Client: My target is a C2 domain of human synaptotagmin-13: GAGEVLLSISYLPAANRLLVVLIKAKNLHSNQSKELLGKDVSVKVTLKHQARKLKKKQTKRAKHKINPVWNEMIMFELPDDLLQASSVELEVLGQDDSGQSCALGHCSLGLHTSGSERSHWEEMLKNPRRQIAMWH

The starting nanobody, numbered sequentially along its chain, is: DVQLVESGGGLVQAGGSLRLSCAASGFSNDSKGIYWGRQAPGKGREWVSDISTSGRLTYYASSVKGRFTISRDNAKNTLYLQMNNLKPEDTALYYCVKEIITDTWASVVWGQGTQVTVSS

In silico complex, binder last:
């Protein structure tokens, strides 16, 4: 799959909060494209610090299709002293009514990454409270 | 209820200094989630400065960077803004803003503000 997810990240220093807004996705395809049929789509978001999982949260399911829309804010408490070595992993999942799921895509945002994923984290660090959106 | 009381404003000549205070009461994370904003005559609200809960990270709008210093005293539940080398364009109502944040939503409470007037 060569799909992309549009999301924003922002940090509220006074509140120790990391905000992740899952906006929408486009062109989601599984390598097993028939498995997407009949499955709703959600995004699991995992906050990590130095590769250790701190917390995970998941969007509500959006109707099965290749261009789902969530417009959903996910918040994490994240002390400022942990911020530089923290990262956020996203896993896009297709799920059916039985609870079976398949992975449709994955990305990580943080200073340990490269390209647009790293730049996104850097822009968040430079611009407090601004919601900065990028496709990934 | 959350109450925010700003003080320290006044009339000052360009090049002068003022120190603003914002005292907060009536909320569980007394000094957390509070930052400074301002509103000049005939203009919209402008973010001015932010400080992390620990006080280690501070942030400033480009128009005030190098001249203003934000600080906090968590024991006194008070946020401060030291304003040096004031310019006429700094004339504004200065207010603090408290963020009320849960796992799923956010809102804000605004103080009434303290007037800063910088004469040329």

Which site are we discussing?

Consultant: A surface spanning target residues L12 to R17, M73 to M75, the helical D80 and D81, and a loop carrying P128 and R129. All structures and binding outcomes here are computed, not measured.

Client: Does D50Y, in CDR2, make this a better or a worse binder?

Consultant: A worse one, by prediction. An acid becomes a bulky aromatic, but neither design has a reliable modelled position on the target, so contacts cannot say why.

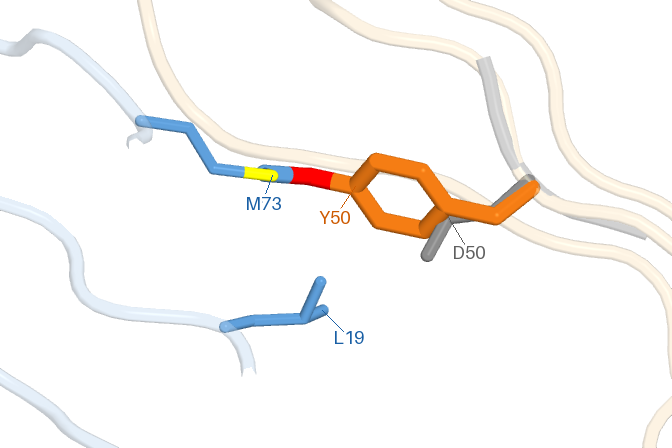
D50Y near target L19 and M73, with the old binder laid onto the new pose, the old side chain gray, the new orange and target residues blue. Throughout, dashed lines are the polar contacts of just the one model drawn; the text follows the consensus of the predictions, so the two can differ.

Client: Does the D103E variant gain or lose affinity?

Consultant: Neither; predicted affinity is about the same. This CDR3 acid lengthens by one carbon, and the binder's placement stays uncertain.

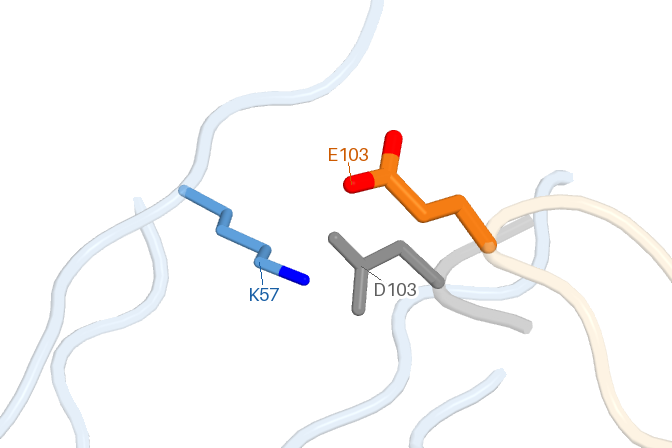
D103E with target K57.

Client: Might Y35N with T102V bind more poorly?

Consultant: Yes, poorer binding is expected. CDR1 loses an aromatic ring and CDR3 a hydroxyl, with no dependable pose to show which matters.

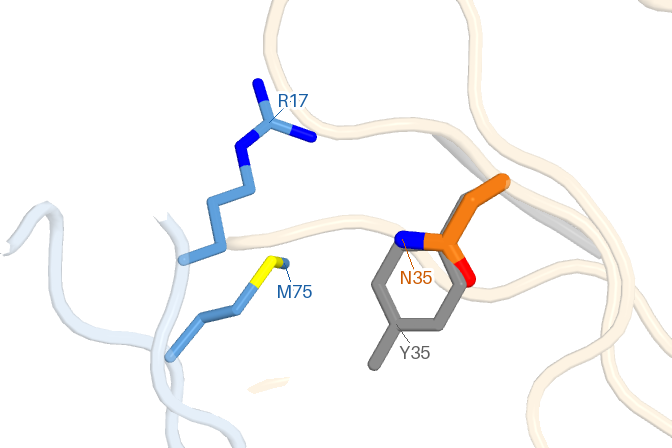
Y35N with target R17 and M75, the old binder overlaid on the new pose.

Client: Is the binder better or worse with T53I?

Consultant: Neither; it is predicted to stay comparable. This CDR2 side chain remains branched but turns hydrophobic, without settling the pose.

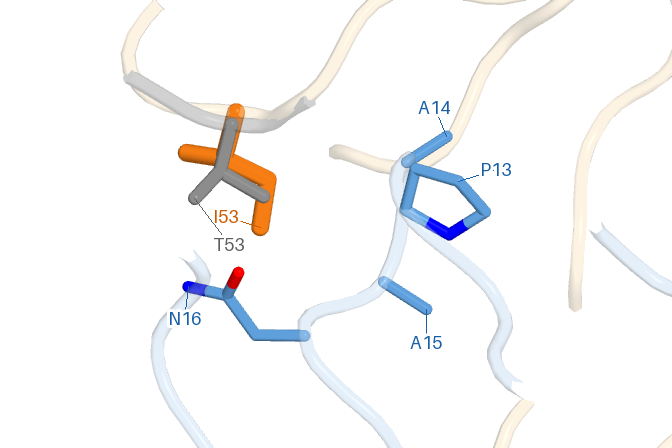
T53I with target P13 to N16.

Client: Tell me whether S52R with T53S gains or loses affinity.

Consultant: It loses predicted affinity. CDR2 acquires a long, positive side chain and sheds a methyl next door, but its contacts are too uncertain to interpret.

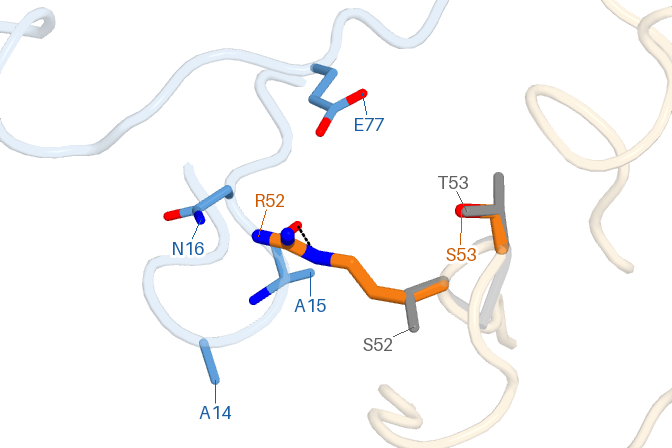
S52R and T53S with target A14 to N16 and E77, the old binder overlaid on the new pose.

Client: Would S52M with W105Y weaken binding?

Consultant: Yes, that is the prediction. CDR2 trades a small hydroxyl group for a long hydrophobic chain, and CDR3 gets a smaller aromatic. No trustworthy contacts explain it.

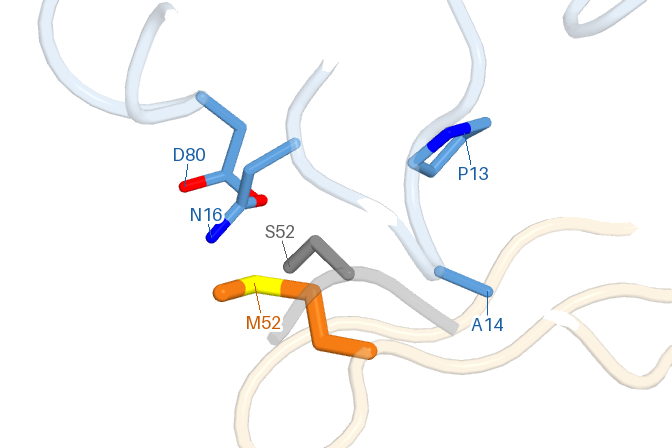
S52M with target P13, A14, N16 and D80.

Client: Do T53N and R56H make a better or a worse binder?

Consultant: Probably worse, though the prediction leaves some doubt. CDR2 gains an amide and gives up a firm positive charge, with the pose still unresolved.

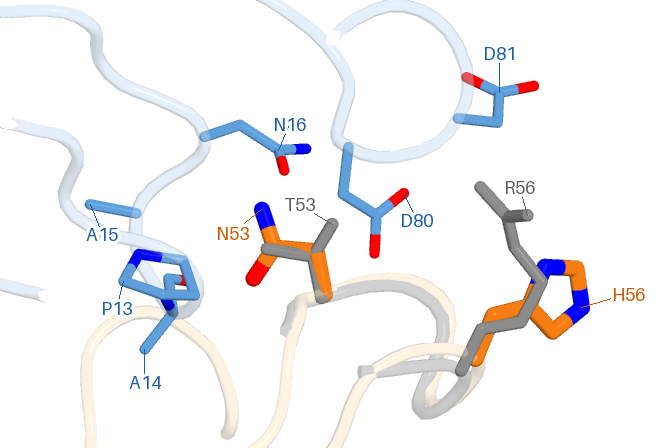
T53N and R56H with target P13 to N16, D80 and D81.

Client: Does affinity rise or fall with R56Y and Y59R?

Consultant: It is predicted to fall. Arginine and tyrosine exchange places in CDR2, again without a credible interface. The starting design remains the running best.

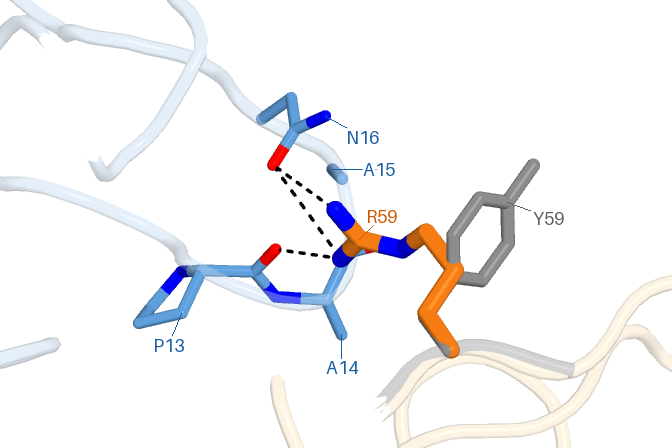
Y59R with target P13 to N16, the old binder overlaid on the new pose.

Client: Might K32L with E99D bind more poorly?

Consultant: No; it is expected to bind far better, and both changes carry forward. A well-defined pose appears. In CDR3, D99 rests against target A15 and forms a salt bridge with target R129, while L32 in CDR1 only grazes target A14. The shorter acid may fit the arginine better than glutamate does, but neither change is tested alone.

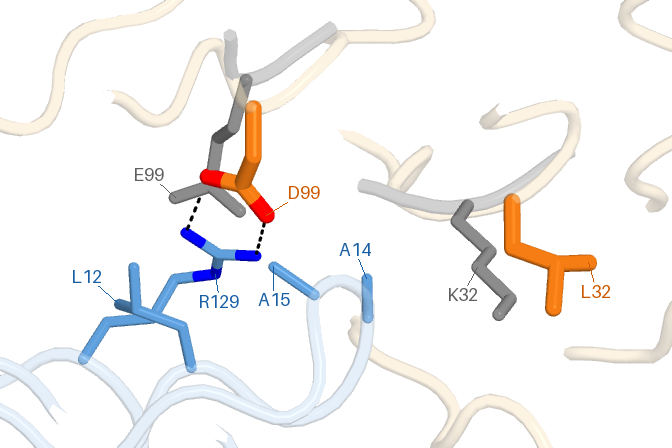
E99D and K32L with target L12, A14, A15 and R129.

Client: Does Y59I make that running best better or worse?

Consultant: Neither; predicted binding is comparable. In CDR2, tyrosine lies against target P13 and P128, whereas isoleucine reaches only P128, which framework W47 stops touching. Gains elsewhere may compensate, including a salt bridge from binder R56 to target D80. Y59 stays.

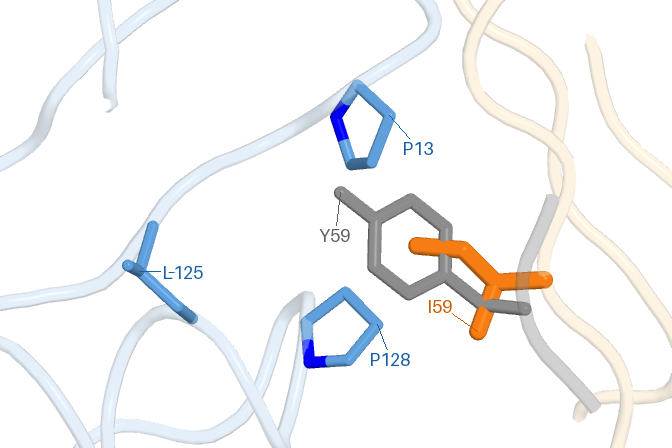
Y59I with target P13, L125 and P128.

Client: Does L32F with S54Y gain or lose affinity?

Consultant: Neither, as modelled. F32 skims target A14 just as leucine does, and CDR2 position 54 goes from no lasting contact to brushing target N16. The rings seem to find little to pack against, and neither is kept.

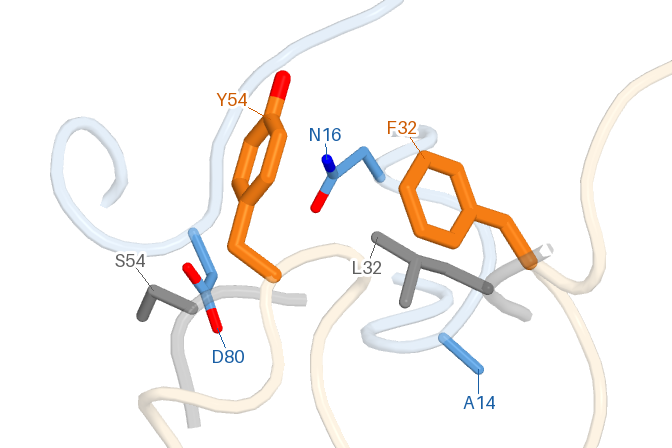
L32F and S54Y with target A14, N16 and D80.

Client: Should I expect poorer binding from T53P?

Consultant: No; predicted binding improves, making this the running best. Threonine touches and hydrogen-bonds to target N16. Proline gives up that bond but nestles against both A14 and N16. Its ring may fit snugly and stiffen CDR2. Hydrophobicity alone may not suffice, since T53I makes no difference in the starting design.

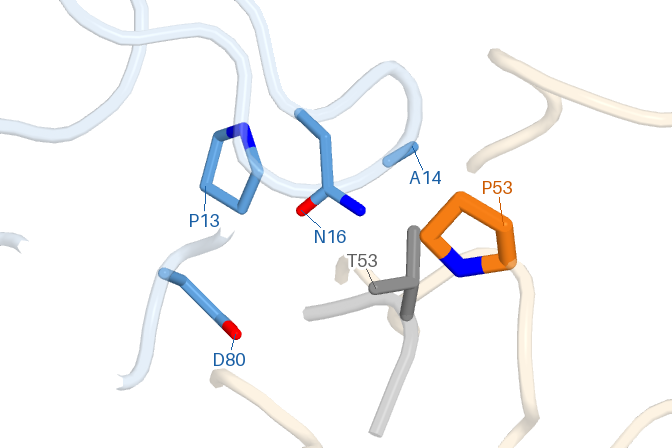
T53P with target P13, A14, N16 and D80.

Client: Is the D50M variant a better or a worse binder?

Consultant: Neither, by prediction, so D50 stays. Aspartate touches target P13, hydrogen-bonds to the A14 backbone and pairs with R129. Methionine instead packs against P13, P128 and R129, while binder S54 gains a hydrogen bond to target D80. The new contacts plausibly offset the lost polar ones.

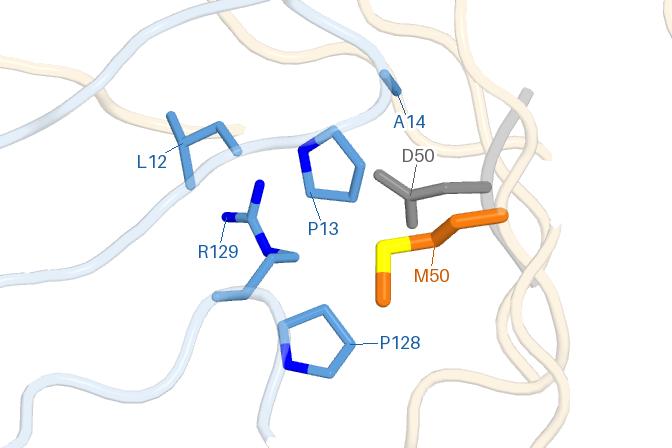
D50M with target L12 to A14, P128 and R129.

Client: Do L32R and R56N raise or lower affinity?

Consultant: Computed affinity hardly moves, and neither is kept. Where leucine brushes target A14, R32 forms a salt bridge with target E77 but sits near the positive R17, so attraction and repulsion may cancel. Binder position 56 merely shifts a glancing contact from target D81 to D80.

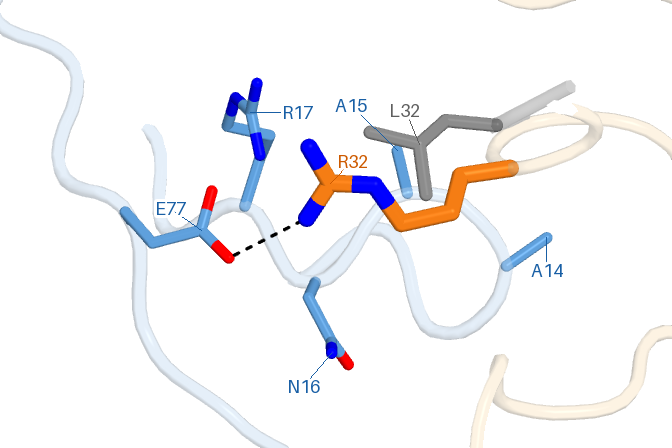
L32R with target A14 to R17 and E77.

Client: Might L32S with D99K bind more poorly?

Consultant: Yes, far poorer binding is expected. The defined pose disappears, and with it the salt bridge from D99 to target R129 and L32's light touch on target A14. Lysine would put a positive charge beside that arginine, a likely cause, although serine's share cannot be separated.

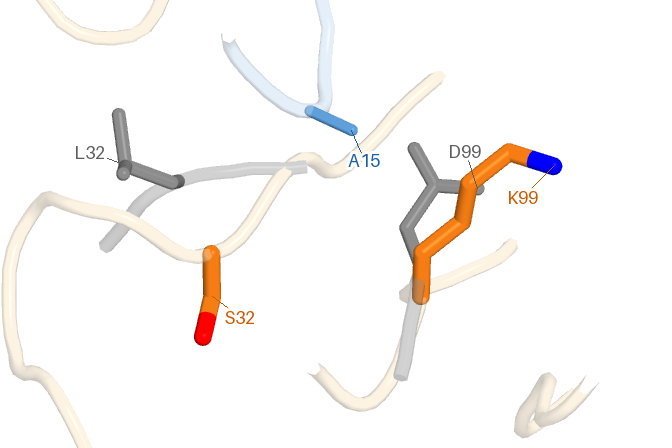
D99K and L32S with target A15, the old binder overlaid on the new pose.

Client: Does I51W make the binder better or worse?

Consultant: Worse, in the prediction. Either side chain at this CDR2 position scarcely reaches target P13 and A14. However, binder W47 loses its packing on target R129, and binder D50 its hydrogen bond to A14. The bulk may disturb its neighbours, but the same losses are tolerated with L32R and R56N, so they are not a full explanation.

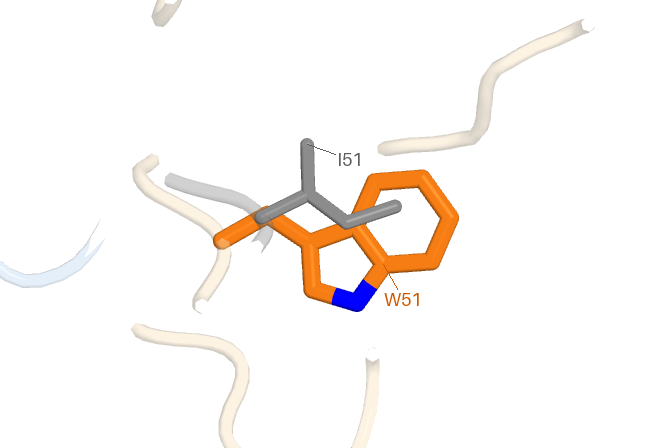
I51W, with no target residue close enough to draw.

Client: Does the W105S variant gain or lose affinity?

Consultant: It gains predicted affinity and becomes the running best. Both residues make only faint contact with target M73, but binder D103 now forms a salt bridge with target K57. Removing a large, little-used ring may let CDR3 settle into that pairing.

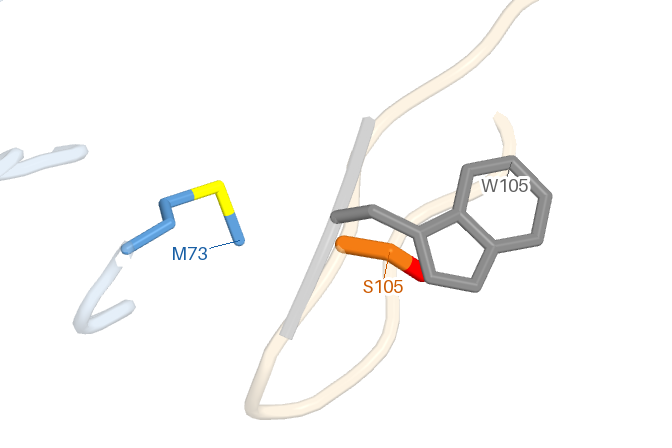
W105S with target M73.

Client: Would D30A with S52T weaken binding?

Consultant: No; stronger binding is expected, and both are kept. S52 only skirts target P13 and D80, whereas T52 packs against both and hydrogen-bonds to D80. Threonine adds a methyl while retaining the hydroxyl, which suits a spot between a proline and an acid. Position 30 in CDR1 has no steady contact either way, so T52 looks the likelier contributor, though it is not isolated.

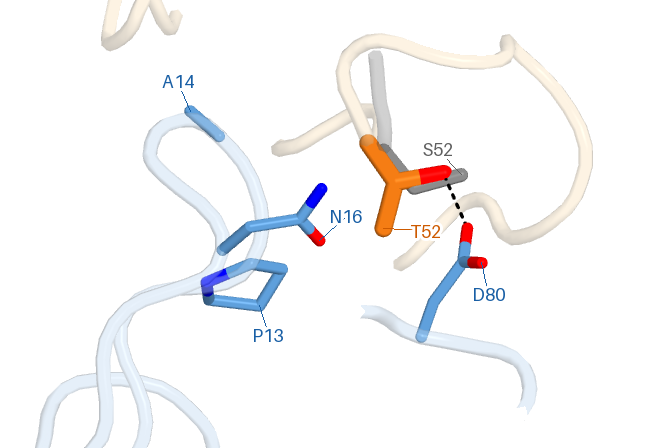
S52T with target P13, A14, N16 and D80.

Client: Which design is best overall?

Consultant: The one carrying D30A, K32L, S52T, T53P, E99D and W105S, predicted to bind far better than the start, with a confidently modelled interface: DVQLVESGGGLVQAGGSLRLSCAASGFSNASLGIYWGRQAPGKGREWVSDITPSGRLTYYASSVKGRFTISRDNAKNTLYLQMNNLKPEDTALYYCVKDIITDTSASVVWGQGTQVTVSS

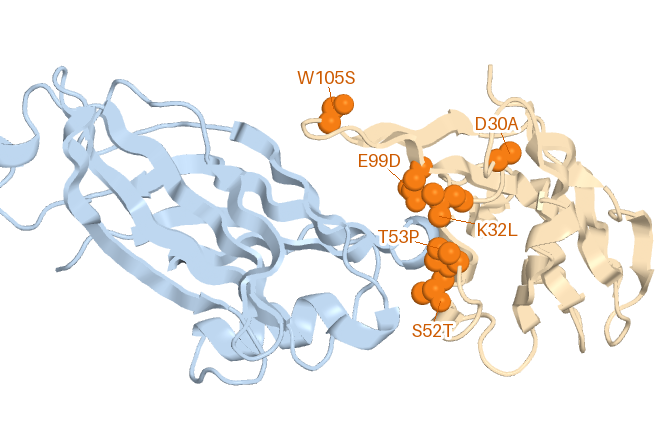
The final complex, with the target pale blue, the binder pale orange and side chains that differ from the start as orange spheres.

Client: What does this target want from a binder?

Consultant: The predictions favor short acids facing target R129, at binder positions 99 and 50, with the aromatic Y35 and W47 packed against that arginine. Methionine is tolerated at 50.

They also favor compact CDR2 residues: T52 between target P13 and D80, and P53 against target A14 and N16. Binder G33 hydrogen-bonds backbone to backbone with A14. Binder S54 and R56 supply polar partners for target D80, and Y59 covers the target prolines, though these three positions accept some substitution.

In CDR3, hydrophobic I101 lies against target L12, R17 and M75, A106 meets target M73, and acidic D103 pairs with target K57, with a small residue preferred at 105.

The predictions argue against tryptophan at 51 and, less firmly, tyrosine at 50. Judging from paired changes, they also discourage long side chains at 52 and especially a positive charge at 99.